Client: The target is dynactin subunit 5 from Bacillariaceae: MADSNDNKNDDNNDDDTDDDTYIKTTTHNYVSRRAIIDGAKQVEIRGRSIIHEKVKVRGDLSIIKIGRYVEIGSSTLLEPSYNPYNQDNDNNNNNNNKKYIPMIIGSHTHIGKECTIQAAAIGSMVWIGDNVKIGKRCIIKDNCIIESNIVLGNDTVIPPFTLLSSSNNSSNSSTRSSSNNNNNTYEELPPSVAVTTQEVSLDRYSEFKQEQRNKQ

The starting minibinder is: SDKEVELEFLLRLLLQVLVDKSDSPALDHLIKILKELILDKAKSAGSDEEEIKEIEEVIDKGTEIKKNEKDPEKIEKLFKELEERRKRRRRRR

Here is the predicted structure of the unmutated complex.
């Protein structure tokens, strides 16, 4: 059942797509060719950050600033939010009158795969897992950790050094789940963990960079 | 690979909590929450039951060392050895 021809062809094939899968910017960011960056003139990435495939960055809506050593996982959506109350004063209800606010993401921050991010601000040294939904105008302060699969409602402010997790993830059978944000569990992190996300982000960039060079 | 990223992060985070000099009921609670998250993520990352049991034993032993010996270097060695064993398993797959 083994096919030795496949092994030889893998080594000698046109894997130039692996070498061309990411564009390396002048500030040493790696941006997947399959990422979709709308309004690129309004998107600033400070350097040494990684944007994976199928990420959609809605810089067409407002300015998006991303720090150093940020990693954004595959299929994540970055979408600036708007202030709904300004529309009442103008007596308008259509999308043309929305005033979108900038989105700011700090340095050494990790955002996992398949997230929907509509926050106004995400701080530095924040770890967000996979399949997380951050509602409109949320503010996630520095050194927060958000478990995978968390849904955070609009207008939520998470203080620094908060672990946000779900009690539903630990139960398997008898728990009646609430569909609101009250299922989320907030725990305080000791200040000594401040360097963990920074160190991990440095390690991940270094490892990714080496992987890209090895393919050349 | 990508499936291991959050698990490795959580393990490093728990190590940092275990070597913290503070000792309080709040920190004990945090350790329990992190243990649960790590074990759930190990299942999601595809670890078999033997790997999950090994992770749990390392966490429990690290927790015991924090409470009884307060020897952060011993805890660091324990977690570093786990990390190396997990790297070897990934290469075999």
């Amino acid at each position: 059942m083994a096919d030795s021809n496949d092994n030889k062809n893998d080594d000698n094939n046109d894997d130039d797509t692996d070498d061309d899968t990411y564009i390396k910017t002048t500030t040493h960011n790696y941006v997947s060719r399959r990422a979709i960056i709308d309004g690129a003139k309004q998107v600033e990435i400070r350097g040494r950050s990684i944007i994976h495939e199928k990420v959609k960055v809605r810089g067409d809506l407002s300015i998006i600033k991303i720090g150093r050593y940020v990693e954004i996982g595959s299929s994540t959506l970055l979408e600036p939010s708007y202030n709904p109350y300004n529309q009442d004063n103008d007596n308008n209800n259509n999308n043309n009158n929305k005033k979108y606010i900038p989105m700011i993401i700090g340095s050494h921050t990790h955002i996992g795969k398949e997230c929907t991010i509509q926050a106004a601000a995400i701080g530095s040294m924040v770890w967000i897992g996979d399949n997380v939904k951050i509602g409109k105008r949320c503010i996630i302060k520095d050194n927060c950790i958000i478990e995978s699969n968390i849904v955070l409602g609009n207008d939520t402010v998470i203080p620094p050094f908060t672990l946000l997790s779900s009690s539903n993830n630990s139960s398997n059978s008898s728990t009646r789940s609430s569909s609101n944000n009250n299922n989320n569990t907030y725990e305080e992190l000791p200040p000594s963990v401040a360097v963990t996300t920074q160190e991990v982000s440095l390690d991940r960039y270094s490892e990714f960079k080496q992987e890209q060079r090895n393919k050349q | 690979s990508d499936k291991e990223v959050e698990l490795e992060f959580l393990l490093r985070l728990l190590l940092q909590v275990l070597v913290d000099k503070s000792d309080s009921p709040a920190l004990d609670h945090l350790i329990k929450i992190l243990k649960e998250l790590i074990l759930d993520k190990a299942k999601s990352a595809g670890s078999d039951e033997e790997e999950i049991k090994e992770i749990e034993e390392v966490i429990d032993k690290g927790t015991e060392i924090k409470k009884n010996e307060k020897d952060p270097e011993k805890i660091e060695k324990l977690f570093k050895e786990l990390e190396e064993r997990r790297k070897r398993r990934r290469r075999r797959r």

Consultant: Every structure and every effect on binding here is a computational prediction, not a measurement.

Client: What does D2Y/R12V do to the binder?

Consultant: It makes a far poorer predicted binder. D2 loses its salt bridge to target K113, and R12 its bridge to target D203. Valine reaches target T196 and V200, but that packing apparently cannot replace the charge pairs.

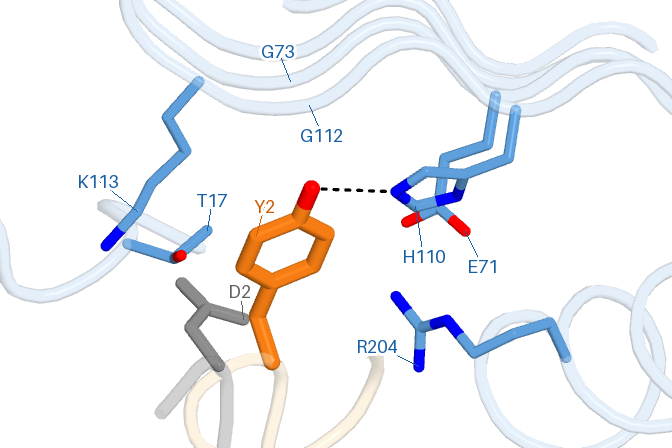
D2Y near target E71, K113 and R204, with the old side chain gray, the new one orange and target residues blue. Only one of the repeated predictions is pictured each time, with dashes for its possible hydrogen bonds; the text goes by what most predictions agree on, which may be fewer bonds.

Client: And E6Q/L30Y/E36D?

Consultant: The calculation strongly disfavors it and finds no reliable placement. Originally E6 hydrogen-bonds to target S148 and L30 rests against target L189, while E36 has no steady partner. The first two are likelier culprits, though neither is isolated.

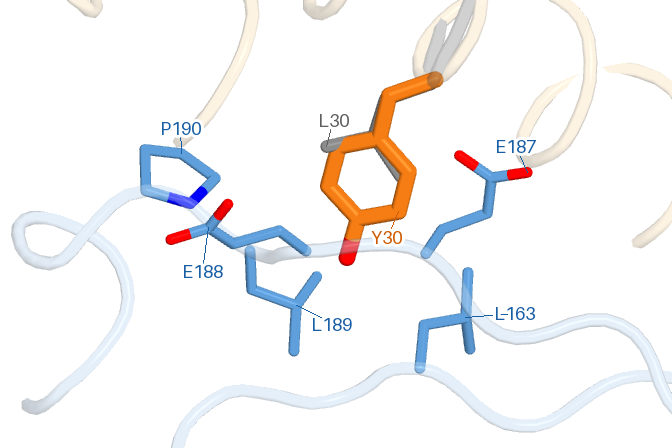
L30Y overlaid on the earlier pose, near target L163, L189 and P190.

Client: How about L13F/L30D/L37G?

Consultant: It is predicted to bind far worse, and the binder shifts. F13 touches more of the target, but D30 gives up target L189 and G37 loses target E147 and L163. Stripping hydrophobic side chains from the second helix probably outweighs any gain.

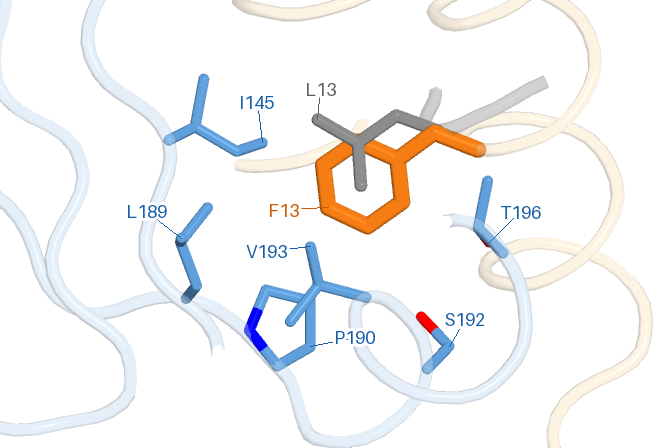
L13F among target I145, L189, V193 and T196.

Client: What happens with E6Q/F9W/D20G?

Consultant: By the model, it is much less likely to bind, and its position is uncertain. F9 normally sits among target W127, I145, T196, T197 and V200, where tryptophan may be too bulky. Glycine also removes the D20 side chain, which hydrogen-bonds to target S192.

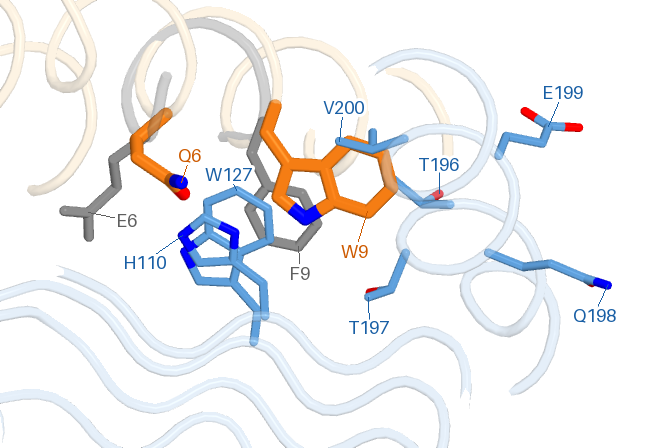
F9W/E6Q overlaid on the earlier pose, near target W127, T196 and V200.

Client: And D2E/V5E/F9Y?

Consultant: This mutant is a far poorer predicted binder, with no dependable pose. V5 lies against target W127 and R204, and a charge beside that tryptophan may be costly, though the other substitutions could contribute.

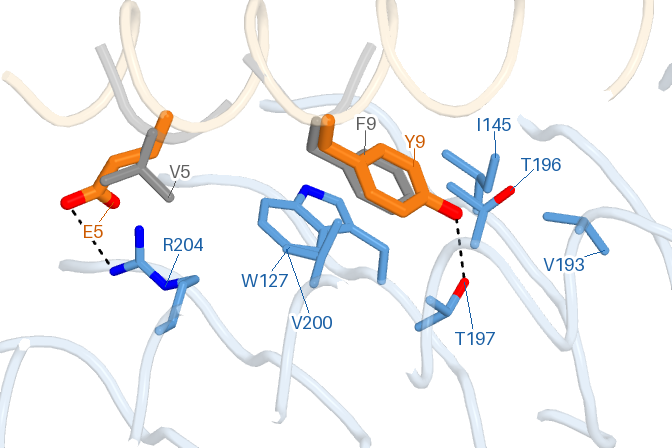
F9Y/V5E near target W127, I145 and R204.

Client: What about V5E/F9L/D40Q?

Consultant: It is heavily disfavored, and the model cannot place it confidently. D40 has no steady contact to lose, so suspicion falls on the charge at position 5 and the missing aromatic ring at 9.

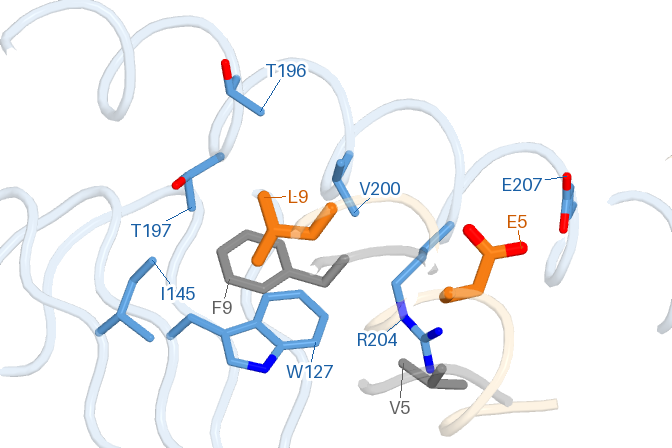
F9L/V5E near target W127, V200 and R204.

Client: How does F9V/R12L fare?

Consultant: It is predicted to bind far worse, without settling into a clear pose. Valine probably underfills the space F9 occupies, and leucine cannot reproduce R12's salt bridge to target D203.

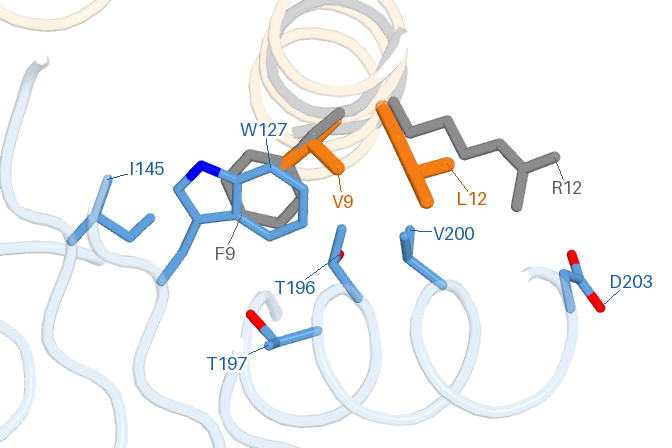
F9V/R12L overlaid on the earlier pose, near target W127, V200 and D203.

Client: And F9Y/L34Y/E36Q?

Consultant: The calculation strongly disfavors it, which the contacts do not fully explain. Y9 keeps phenylalanine's neighbors and adds a hydrogen bond to target T197, Y34 reaches target L189, and Q36 stays unengaged. However, binder Q16, V17 and D20 lose interactions with target V193, P190 and S192, respectively.

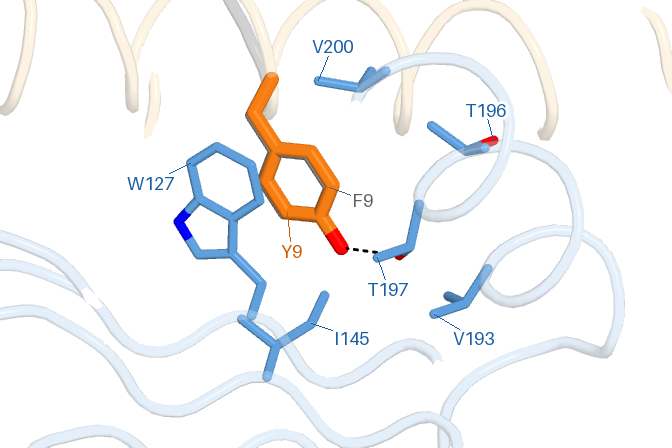
F9Y among target W127, I145 and T197.

Client: What does E6Q/L30R/I33M do?

Consultant: It is much less likely to bind, by the model, and has no trustworthy pose. Glutamine may weaken E6's hydrogen bond to target S148, arginine brings charge toward hydrophobic target L189, and methionine alters the side chain facing target E187. Their effects cannot be separated.

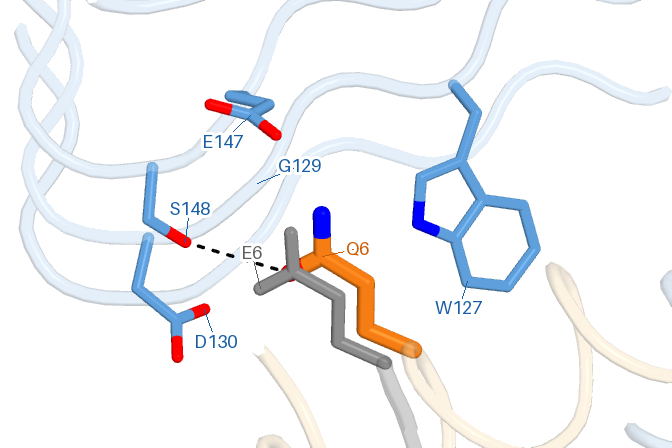
E6Q near target W127, D130 and S148.

Client: And V5A/L37M?

Consultant: This is a better predicted binder and replaces the start as the working design. A5 only grazes target W127 and R204, where valine packs. M37 retains target E147 and L163 and also reaches S165, plausibly because methionine is longer and more flexible. Binder E6 gains a hydrogen bond to the backbone of target S148. Either substitution could be responsible.

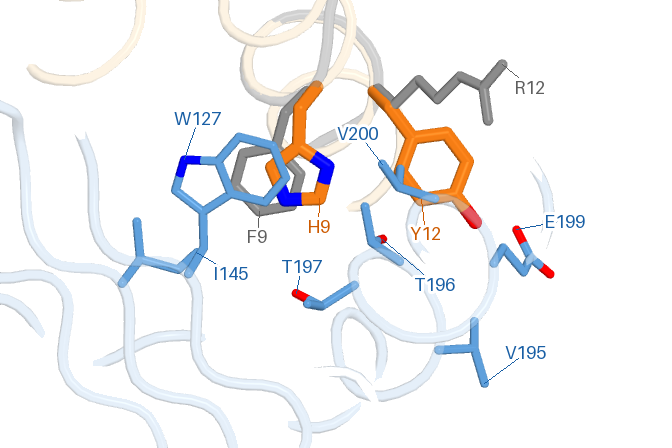
L37M beside target E147, L163 and S165.

Client: What about E6L/V17F?

Consultant: It is predicted to bind far worse than the working design, with no reliable placement. Leucine cannot make E6's hydrogen bonds to target S148, and phenylalanine may crowd target P190, which V17 touches.

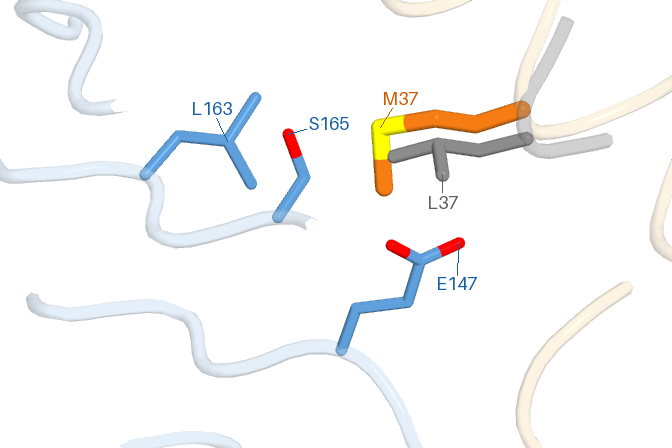
E6L near target W127, E147 and S148.

Client: And R12H/L27P?

Consultant: The calculation heavily disfavors it and leaves the pose unresolved. Histidine, shorter and mostly neutral, is unlikely to keep the bridge to target D203. Proline replaces a leucine touching target P190 and may distort the second helix.

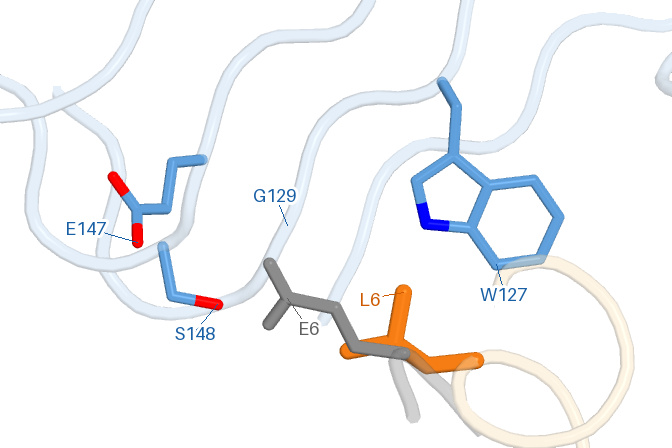
R12H near target E199, V200 and D203.

Client: How does A5L/E36A/M37I fare?

Consultant: It is a poorer predicted binder, though the drop is less severe. L5 restores packing against target W127 and R204, and A36 remains unengaged. But I37 loses target L163 and S165, and binder E6 loses its bond to the backbone of target S148. Branched isoleucine may lack methionine's reach.

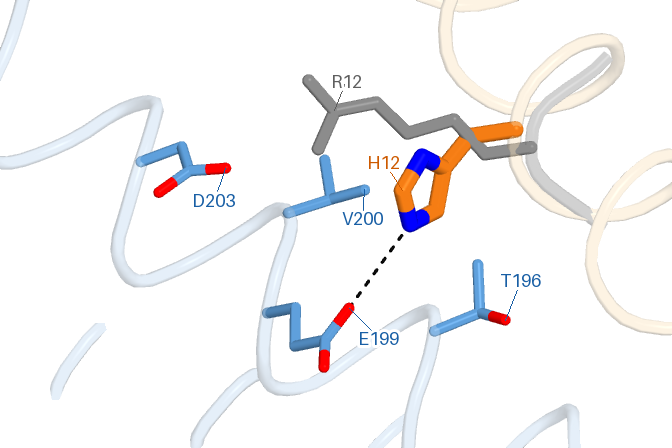
M37I/E36A near target E147, L163 and S165.

Client: What happens with Q16R/E36D/M37A?

Consultant: The model makes it much less likely to bind and offers no firm pose. Alanine is probably too short for M37's contacts, while arginine may fit poorly where Q16 meets target S192, V193 and V195.

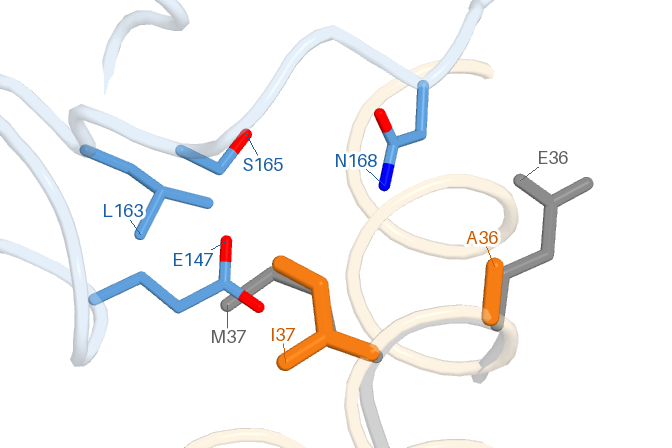
Q16R overlaid on the earlier pose, near target S192, V193 and V195.

Client: And K21E/A26K/H29N?

Consultant: It is favored by the calculation and becomes the working design. Two previously idle positions engage: E21, in a loop, lies against target P190 and hydrogen-bonds to the side chain and backbone of target S192, while K26 forms a salt bridge with target E188. These gains seem to outweigh the losses, which include hydrogen bonds from H29 to target E187 and from D20 to target S192.

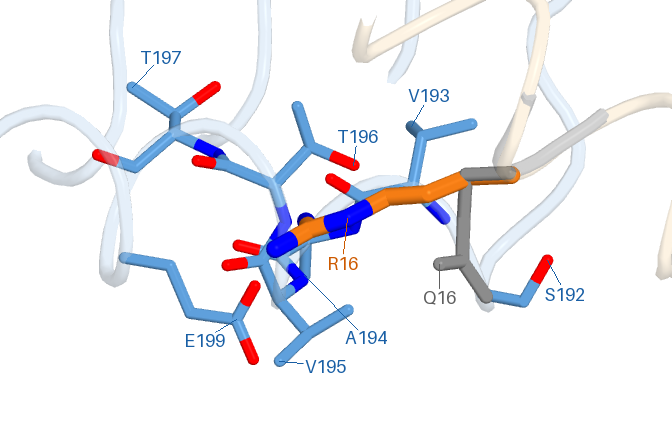
K21E beside target P190, P191 and S192.

Client: What about K32E/E36A?

Consultant: Predicted binding is about the same, so the working design stays. Position 32 has no steady target contact with either charge, and E36 only brushes target R176, so alanine apparently gives up little.

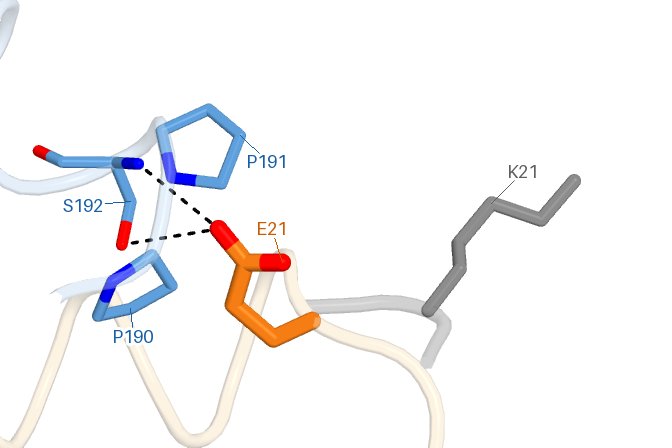
E36A/K32E with target N168 and R176.

Client: And E8D/Q16N/E36A?

Consultant: It is predicted to bind better and is carried forward. The shorter amide of N16 trades packing against target S192 and V195 for hydrogen bonds to target T196 and E199. Binder R12 also gains contact with target T196, and binder K87 pairs with target E207. Neither D8 nor A36 holds the target, so Q16N is the likeliest contributor, though it is not tested alone.

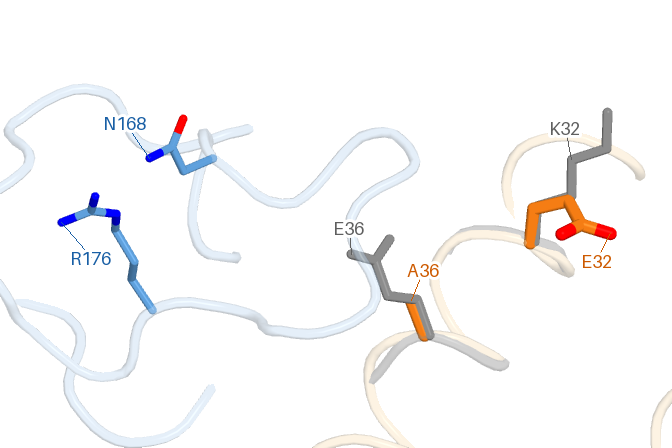
Q16N among target S192, V195, T196 and E199.



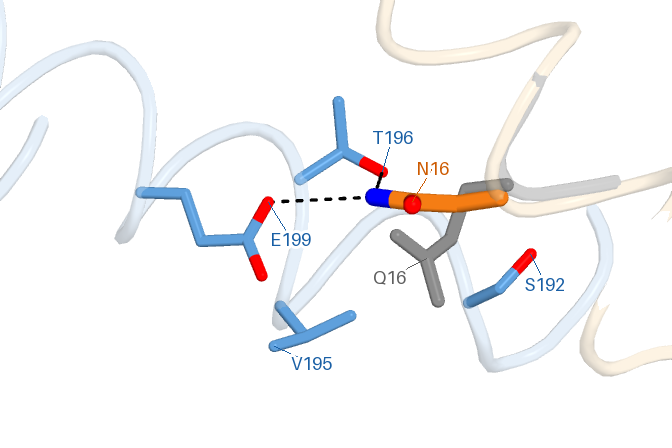
Q16N in close-up with target T196 and E199.

Client: Which design comes out best?

Consultant: That last mutant, a far better predicted binder than the start, carries V5A/E8D/Q16N/K21E/A26K/H29N/E36A/L37M: SDKEAELDFLLRLLLNVLVDESDSPKLDNLIKILKAMILDKAKSAGSDEEEIKEIEEVIDKGTEIKKNEKDPEKIEKLFKELEERRKRRRRRR

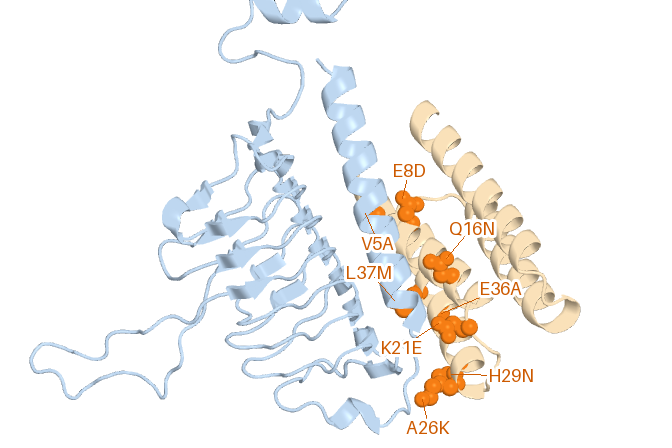
The final complex, with the target pale blue, the binder pale orange and side chains that differ from the start as orange spheres.

Client: What does this target want from a binder?

Consultant: The predictions favor a hydrophobic center ringed by matched polar groups. On the first helix, that means phenylalanine at 9 against target W127, I145 and V200, flanked by a small alanine at 5 and leucine at 13. On the second, they favor nonpolar side chains at 30 and 33, and methionine at 37 reaching target L163.

Around that center, they favor glutamates at 6 and 21 for target S148 and S192, asparagine at 16 for target T196 and E199, arginine at 12 for target E199 and D203, and lysine at 26 for target E188.

Mutants that replace F9, E6 or R12, put charge at 5 or 30, or cut 37 down to alanine or glycine are all strongly disfavored. Those changes always come with others, so these warnings are inferences from a pattern.